The starting design was a 124-residue nanobody directed at a peptidyl-tRNA hydrolase from Bacteroidota, possibly a single domain of that enzyme. All structures described here were modeled, and every verdict on binding is a prediction from the modeled interface, not a measurement. Residues are numbered sequentially along each chain, without an antibody numbering scheme.

Target sequence: MANNEPKQVLVWRADLRNSNGQKVRTGKIAAQLAHASLGAILNYNLCDYTKLPTPVRQWLEGRFTKICVSVDSEHELLEIYNKAIQTGINVKLIKDAGLTEFNGVPTLTCLCLGPDYPSVIDPITSHLRLL

Starting nanobody: DVQLVESGGGLVHPGGSLRLSCAASGRTFRINSMGWFRQAPGKDREFVAAIDLDVDVAYYADSVQGRFTISRDNDKNSVYLQMNSLKPEDTAVYYCAARGGGIGAFKLEYIDYWGRGTQVTVSS

Structure prediction before any mutation:
Amino acid sequence: MANNEPKQVLVWRADLRNSNGQKVRTGKIAAQLAHASLGAILNYNLCDYTKLPTPVRQWLEGRFTKICVSVDSEHELLEIYNKAIQTGINVKLIKDAGLTEFNGVPTLTCLCLGPDYPSVIDPITSHLRLL
Amino acid sequence: DVQLVESGGGLVHPGGSLRLSCAASGRTFRINSMGWFRQAPGKDREFVAAIDLDVDVAYYADSVQGRFTISRDNDKNSVYLQMNSLKPEDTAVYYCAARGGGIGAFKLEYIDYWGRGTQVTVSS
């Protein structure tokens, strides 16, 4: 049972459309979420392993568990971001330059929370739809 | 490594305004967030405001929301705190703070770089 297993939760903006009014390509979504996941762990000084929080170290030594969920607006994404900041949860927000998909307009696309225990992250994200 | 220098503090009457500046120098590519804490006499240092430098998103303590605005120069490693509608309770030493690598939130225990502080006094 993975109830206490640390996880990352990735939040995608499902409202996003490309310059043709179509859903963002799956490959773009995957790359953005990968960027968020990597960026979140890189918030930590990985060269000083002994100072990593316990759930971060456990995640790095484990299966790299990730849950992907969605929101339907920039506002909802920023609400998640602000709550993580206010409660001390590690978070990485991603802004895409917009050059290939968003008409050159810089666009907030996704974020990653954690890694942290479900008891810490779930209050922020458990109501969100799976991606 | 990274140095933070504050300016703009001073004495002001209640209801007045001040603008604080913080300039970062040195290995500034290591900074992901900048912001402000304050410490009144006899109290713990507390969060005021911060801005995520990668995405330019700001966030504030409840006690200053709507009165204070944090901003940055696009081309410089400087952040500003515009403080409006100042109250005697805002009297404190204001410290510029920055996070580099390390743990997530813009909280006291996770700040990597501190300025020397600038005094703000709000008095009749």

The nanobody sat on the target through CDR2 and CDR3. In CDR2, Val57 rested on Leu78 and Tyr81 of a target helix, Tyr59 lay against Ile85 of the same helix, and Asp52 hydrogen-bonded to Tyr81. Nearby, on the target's strands, the binder's Asp54 formed a salt bridge with Lys92, while its Val55 packed against Leu93, Lys95 and Leu108 and made a backbone hydrogen bond to Lys95. In CDR3, Gly102 shared a backbone hydrogen bond with the target's Asn43, and Ala105 and Lys107 leaned on the target's Gly88. This sequence was the first working design, the best so far, on which each candidate was built and against which it was judged.

In the G104A variant, predicted recognition of the target was about equal to that of the working design. Gly104 of CDR3 had only grazed the target's Asn90, whereas the new methyl group packed against Asn90 and Val91. Elsewhere, the binder's Asp52 lost its bond to Tyr81 and Lys107 left Gly88, so gains and losses may have canceled. The mutation was not kept.

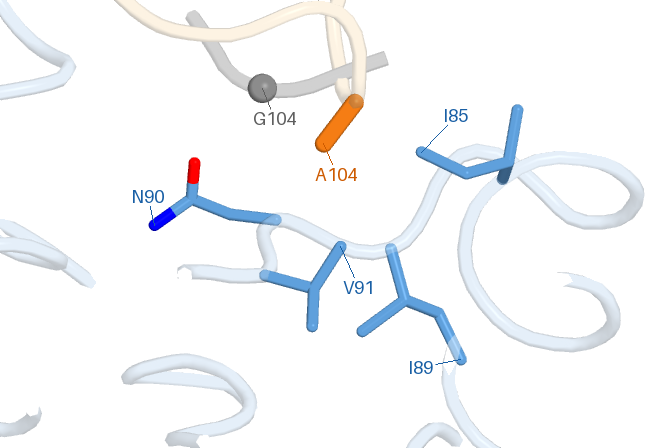
G104A beside target residues Ile85, Ile89, Asn90 and Val91, with the old side chain in gray, the new one in orange and the target in blue. Dashes in these pictures mark polar contacts in a single prediction; the description keeps to bonds found in a majority of the models.

Versus the working design, G101T was predicted to bind about equally well. Gly101 of CDR3 had brushed the target's Asn43 and Asn45, and threonine made no lasting contact. The binder's Ile103 and Gly104 gained backbone hydrogen bonds with Asn43, and Val57 reached the target's Leu108, but these additions brought no evident advantage, and the glycine stayed.

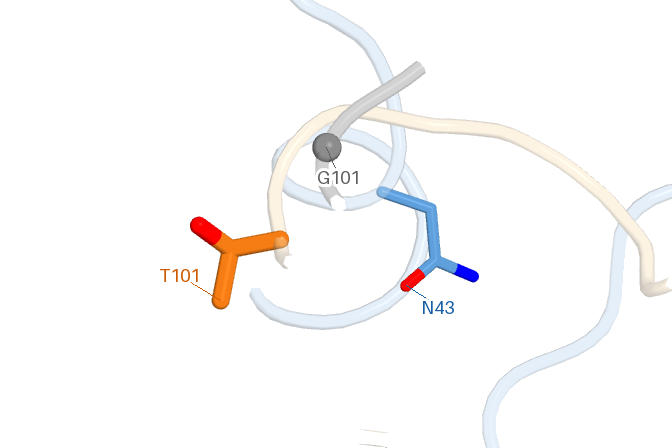
G101T near the target's Asn43.

G102S was essentially binding-neutral in the model. Serine made the same backbone hydrogen bond with the target's Asn43 as glycine had. Such a bond needs no particular side chain, which probably explains why a small one was tolerated and added nothing. The working design was unchanged.

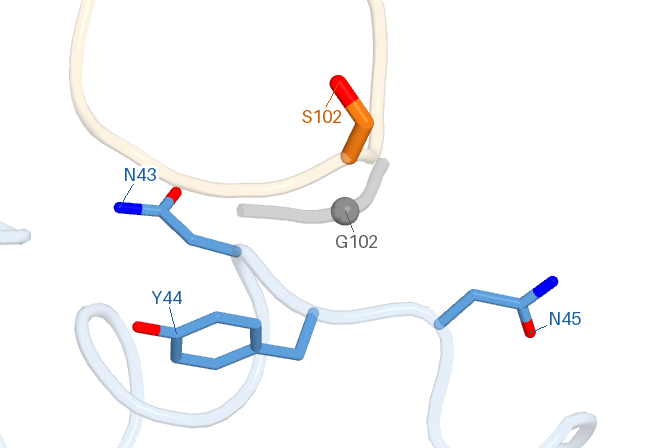
G102S alongside target residues Asn43, Tyr44 and Asn45.

The binder bearing Y59E was predicted to engage the target far less tightly than the working design did. Tyr59 had covered the target's Ile85, and with glutamate the complex could not be modeled with confidence. A flexible, charged side chain is a poor substitute for a ring on a hydrocarbon surface, a likely reason for the loss. Tyrosine was retained.

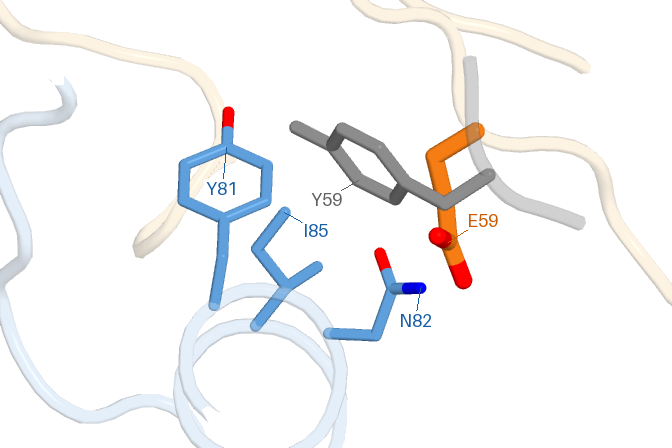
Y59E facing target residues Tyr81, Asn82 and Ile85.

In the D54L/R99Y variant, computed recognition was poorer than in the working design. Asp54 had paired with the target's Lys92, while Arg99 of CDR3 had been in only marginal contact with Asn43. No reliable binding arrangement emerged for the variant. Leucine cannot form a salt bridge, making D54L a plausible cause, but the mutations were not tested separately. Both were dropped.

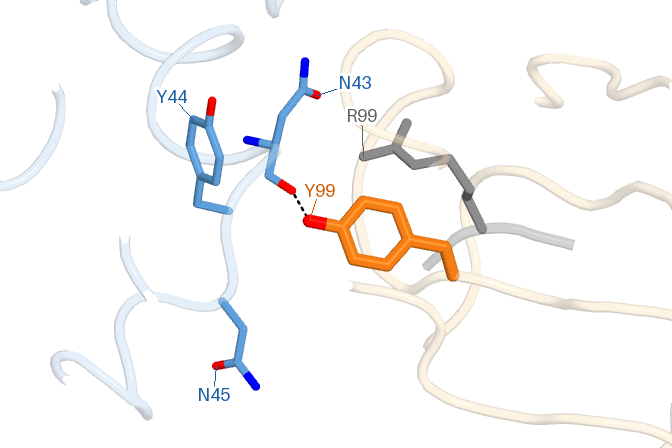
R99Y near target residues Asn43, Tyr44 and Asn45.

Versus the working design, Y59D/G102A was expected to bind worse. The mutations affected the binder's ring on Ile85 and its backbone link to Asn43, and the variant's placement was uncertain. Since position 102 had accepted serine and position 59 had fared badly with glutamate, suspicion fell on the aspartate, without proof. Neither mutation was adopted.

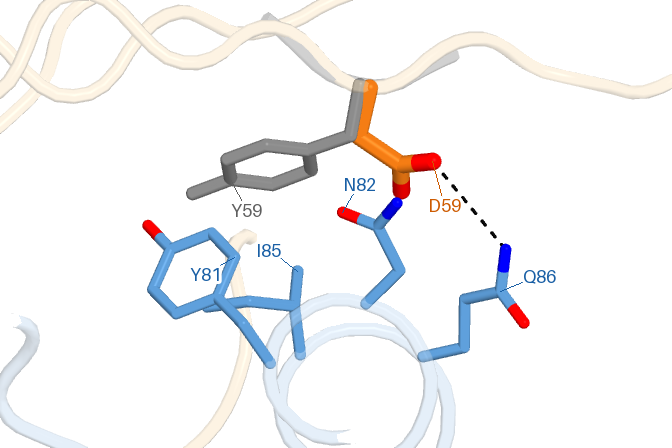
Y59D opposite target residues Tyr81, Asn82, Ile85 and Gln86.

V57G was a predicted loss for binding. Valine had packed against the target's Leu78 and Tyr81, and the glycine variant found no dependable fit. Removing the side chain presumably left this nonpolar patch uncovered and may also have loosened CDR2. The candidate was set aside.

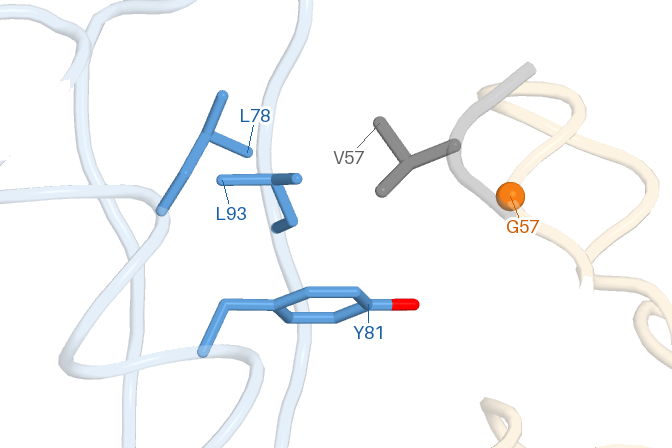
V57G over target residues Leu78, Tyr81 and Leu93.

The binder bearing Y59W was modeled to engage the target about as tightly as the working design did. Tryptophan lay on the target's Ile85 just as tyrosine had. Taken with the acidic substitutions, this suggested that an aromatic face mattered here more than the tyrosine hydroxyl. The larger ring offered nothing further and was not carried forward.

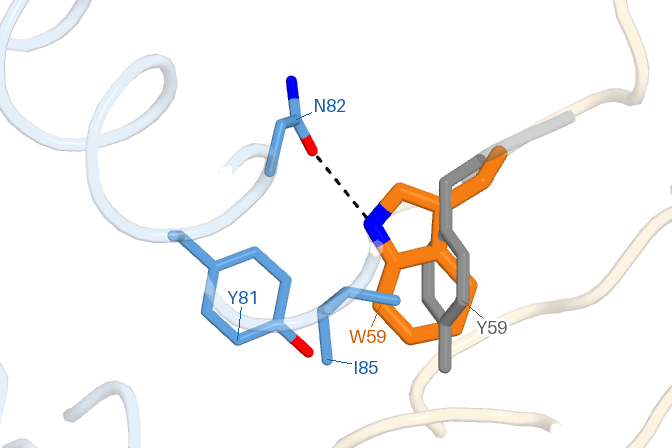
Y59W against target residues Tyr81, Asn82 and Ile85.

In the D52W/V57W variant, predicted recognition was far poorer than in the working design. The binder's Asp52 had bonded to Tyr81, and Val57 had packed on that same ring and on Leu78. The variant could not be placed convincingly. Two tryptophans converging on one spot may have overcrowded it, though neither could be blamed individually, and both were discarded.

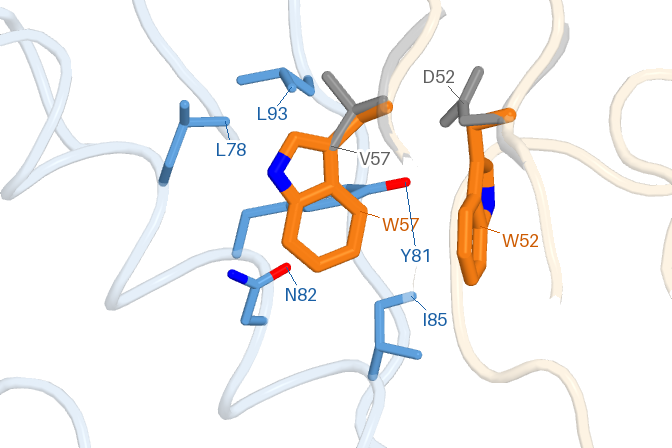
V57W/D52W, laid onto the earlier design's pose, with target residues Leu78, Tyr81, Asn82, Ile85 and Leu93.

Versus the working design, G104S was predicted to bind better. Where glycine had only skimmed the target's Asn90, serine packed against Asn90 and Val91 and hydrogen-bonded to Asn43, Asn90 and the Val91 backbone. Alanine had supplied similar packing without benefit, so the hydroxyl probably made the difference in this polar niche. The nanobody also shifted: its Tyr110 gained a bond to the backbone of the target's Lys51, while the contacts of Asp52 with Tyr81, Val57 with Leu78 and Lys107 with Gly88 lapsed. This candidate became the working design.

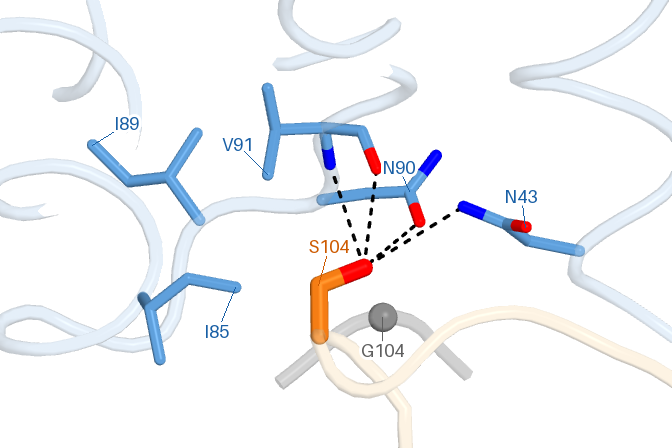
G104S among target residues Asn43, Ile85, Ile89, Asn90 and Val91.

V57Y/I103L was a computed gain for binding. Val57 had by then packed only on the target's Tyr81, whereas tyrosine spanned Leu78, Tyr81 and Asn82 and hydrogen-bonded to Asn82. A ring with a polar tip suits a helix face where nonpolar side chains adjoin an amide. In CDR3, Leu103 rested on the target's Ile85 as isoleucine had. The binder's Asp52 regained its bond to Tyr81, and Ser104 lost its bond to Asn43. The contacts pointed toward Tyr57, but the pair was tested only together, and both entered the working design.

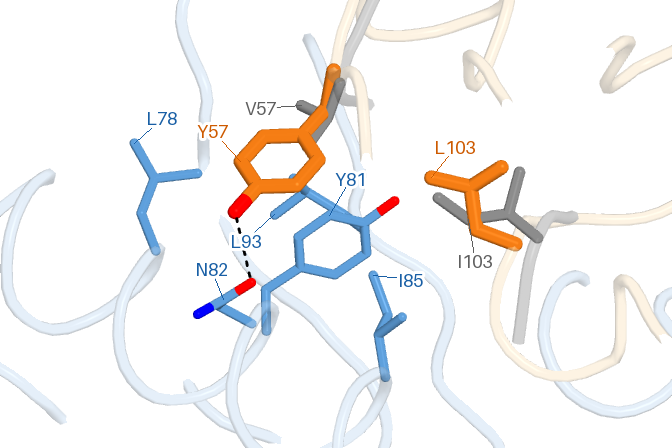
V57Y/I103L with target residues Leu78, Tyr81, Asn82, Ile85 and Leu93.

The binder bearing A105D was expected to engage the target more tightly than the working design did. Ala105 no longer had any consistent contact, and aspartate only lightly touched the target's Tyr44 and Gly88. So slender a contact did not explain the improvement. The mutation joined the working design.

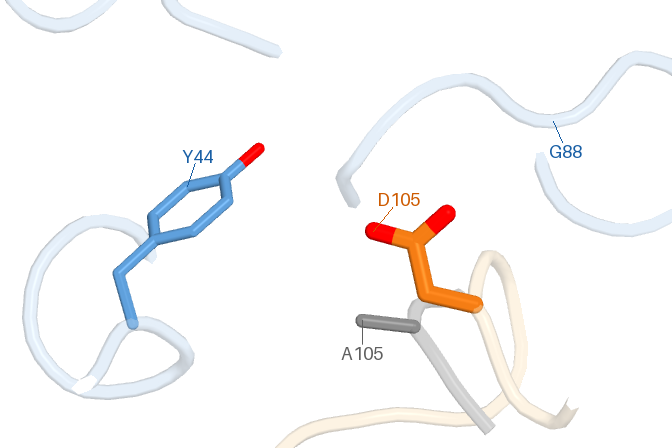
A105D near the target's Tyr44 and Gly88.

In the S104F variant, modeled recognition was far poorer than in the working design. Ser104 had by this stage settled against the target's Gly88, with a hydrogen bond to the Ile89 backbone. Phenylalanine spread across Asn43, Tyr44, Gly88, Ile89 and Asn90 but could not make that side-chain bond. Broader contact apparently did not compensate for putting a bulky nonpolar ring among polar groups. Serine remained.

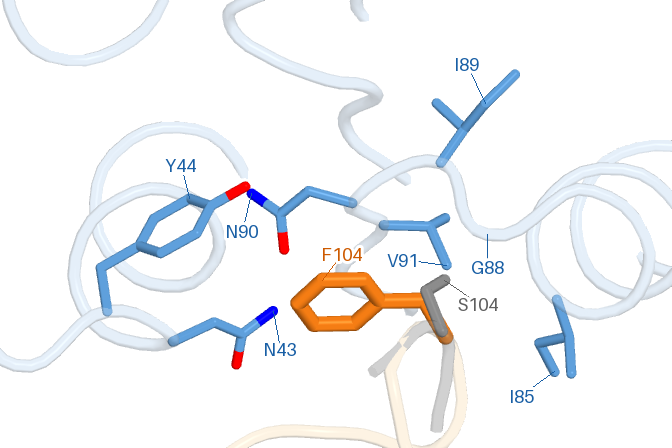
S104F amid target residues Asn43, Tyr44, Ile85, Gly88, Ile89, Asn90 and Val91.

Versus the working design, Y57M/Y59N was predicted to bind worse. Tyr57 had covered the target's Leu78, Tyr81 and Ile85 and bonded to Asn82, while methionine kept only Leu78 and Tyr81. Tyr59 had lain on Ile85 and Gln86, while asparagine reached only Ile85. The binder's Asp52 also lost Tyr81, and Val55 lost Leu108. Thinner coverage of the helix was the likely cause, although each mutation's share was unknown. Both tyrosines stayed.

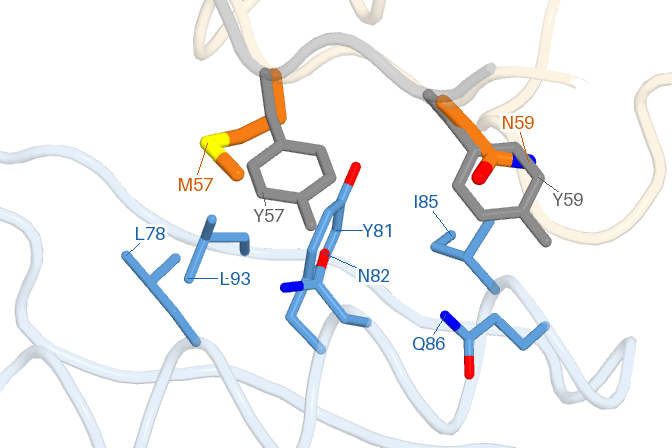
Y57M/Y59N along target residues Leu78, Tyr81, Asn82, Ile85, Gln86 and Leu93.

Y57R was a large predicted loss for binding. Arginine still packed on the target's Leu78 and Tyr81 but gave up Ile85 and the bond to Asn82. The binder's Val55 lost its packing on Lys95 and Leu108 and its backbone bond to Lys95, which a new bond from Arg99 to the Asn43 backbone did not offset. A positive charge may have been ill suited to a largely nonpolar patch not far from Lys95. The mutation was not kept.

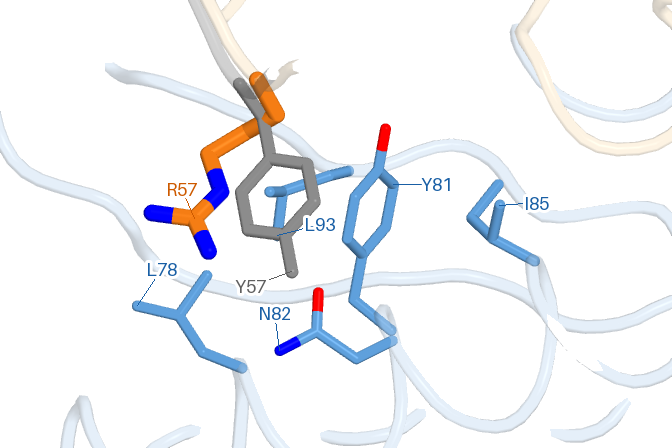
Y57R beside target residues Leu78, Tyr81, Asn82, Ile85 and Leu93.

The best design overall carried V57Y/I103L/G104S/A105D. It was predicted to bind far better than the starting nanobody, and its interface was modeled with confidence.

Final nanobody: DVQLVESGGGLVHPGGSLRLSCAASGRTFRINSMGWFRQAPGKDREFVAAIDLDVDYAYYADSVQGRFTISRDNDKNSVYLQMNSLKPEDTAVYYCAARGGGLSDFKLEYIDYWGRGTQVTVSS

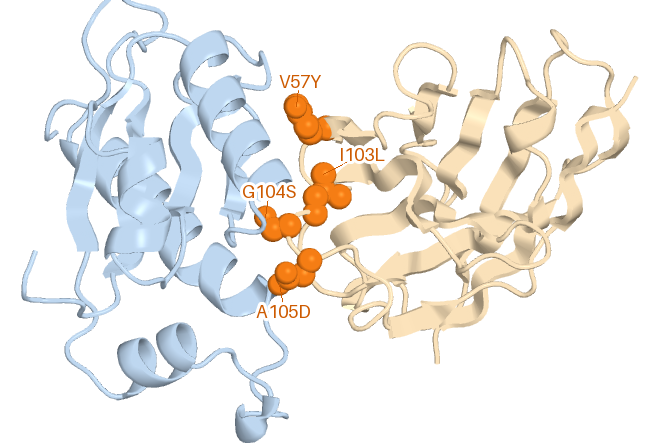
The whole final complex, with the target in pale blue, the binder in pale orange and the side chains that differ from the start as orange spheres.

The predictions favored a binder that covered the target helix from Leu78 to Gln86 with aromatic rings. Tyrosine at binder position 57 combined packing with a hydrogen bond to Asn82, and position 59 needed a ring over Ile85, with tryptophan serving as well as tyrosine in the starting design. Leu103 added aliphatic contact with Ile85, and Asp52 bonded to Tyr81. On the target's strands, the favored design kept Val55 against Leu93, Lys95 and Leu108, flanked by salt bridges from Asp54 to Lys92 and from Asp56 to Lys95, though none of these binder residues was varied alone. In CDR3, the models preferred a small hydrogen-bonding serine at 104, next to the target's Gly88 loop, and aspartate at 105 for reasons that remained unclear. They disfavored an acid at 59, glycine or arginine at 57 and a bulky ring at 104, along with the paired changes that put tryptophans at 52 and 57, removed both CDR2 tyrosines from the helix, or replaced Asp54 and Arg99.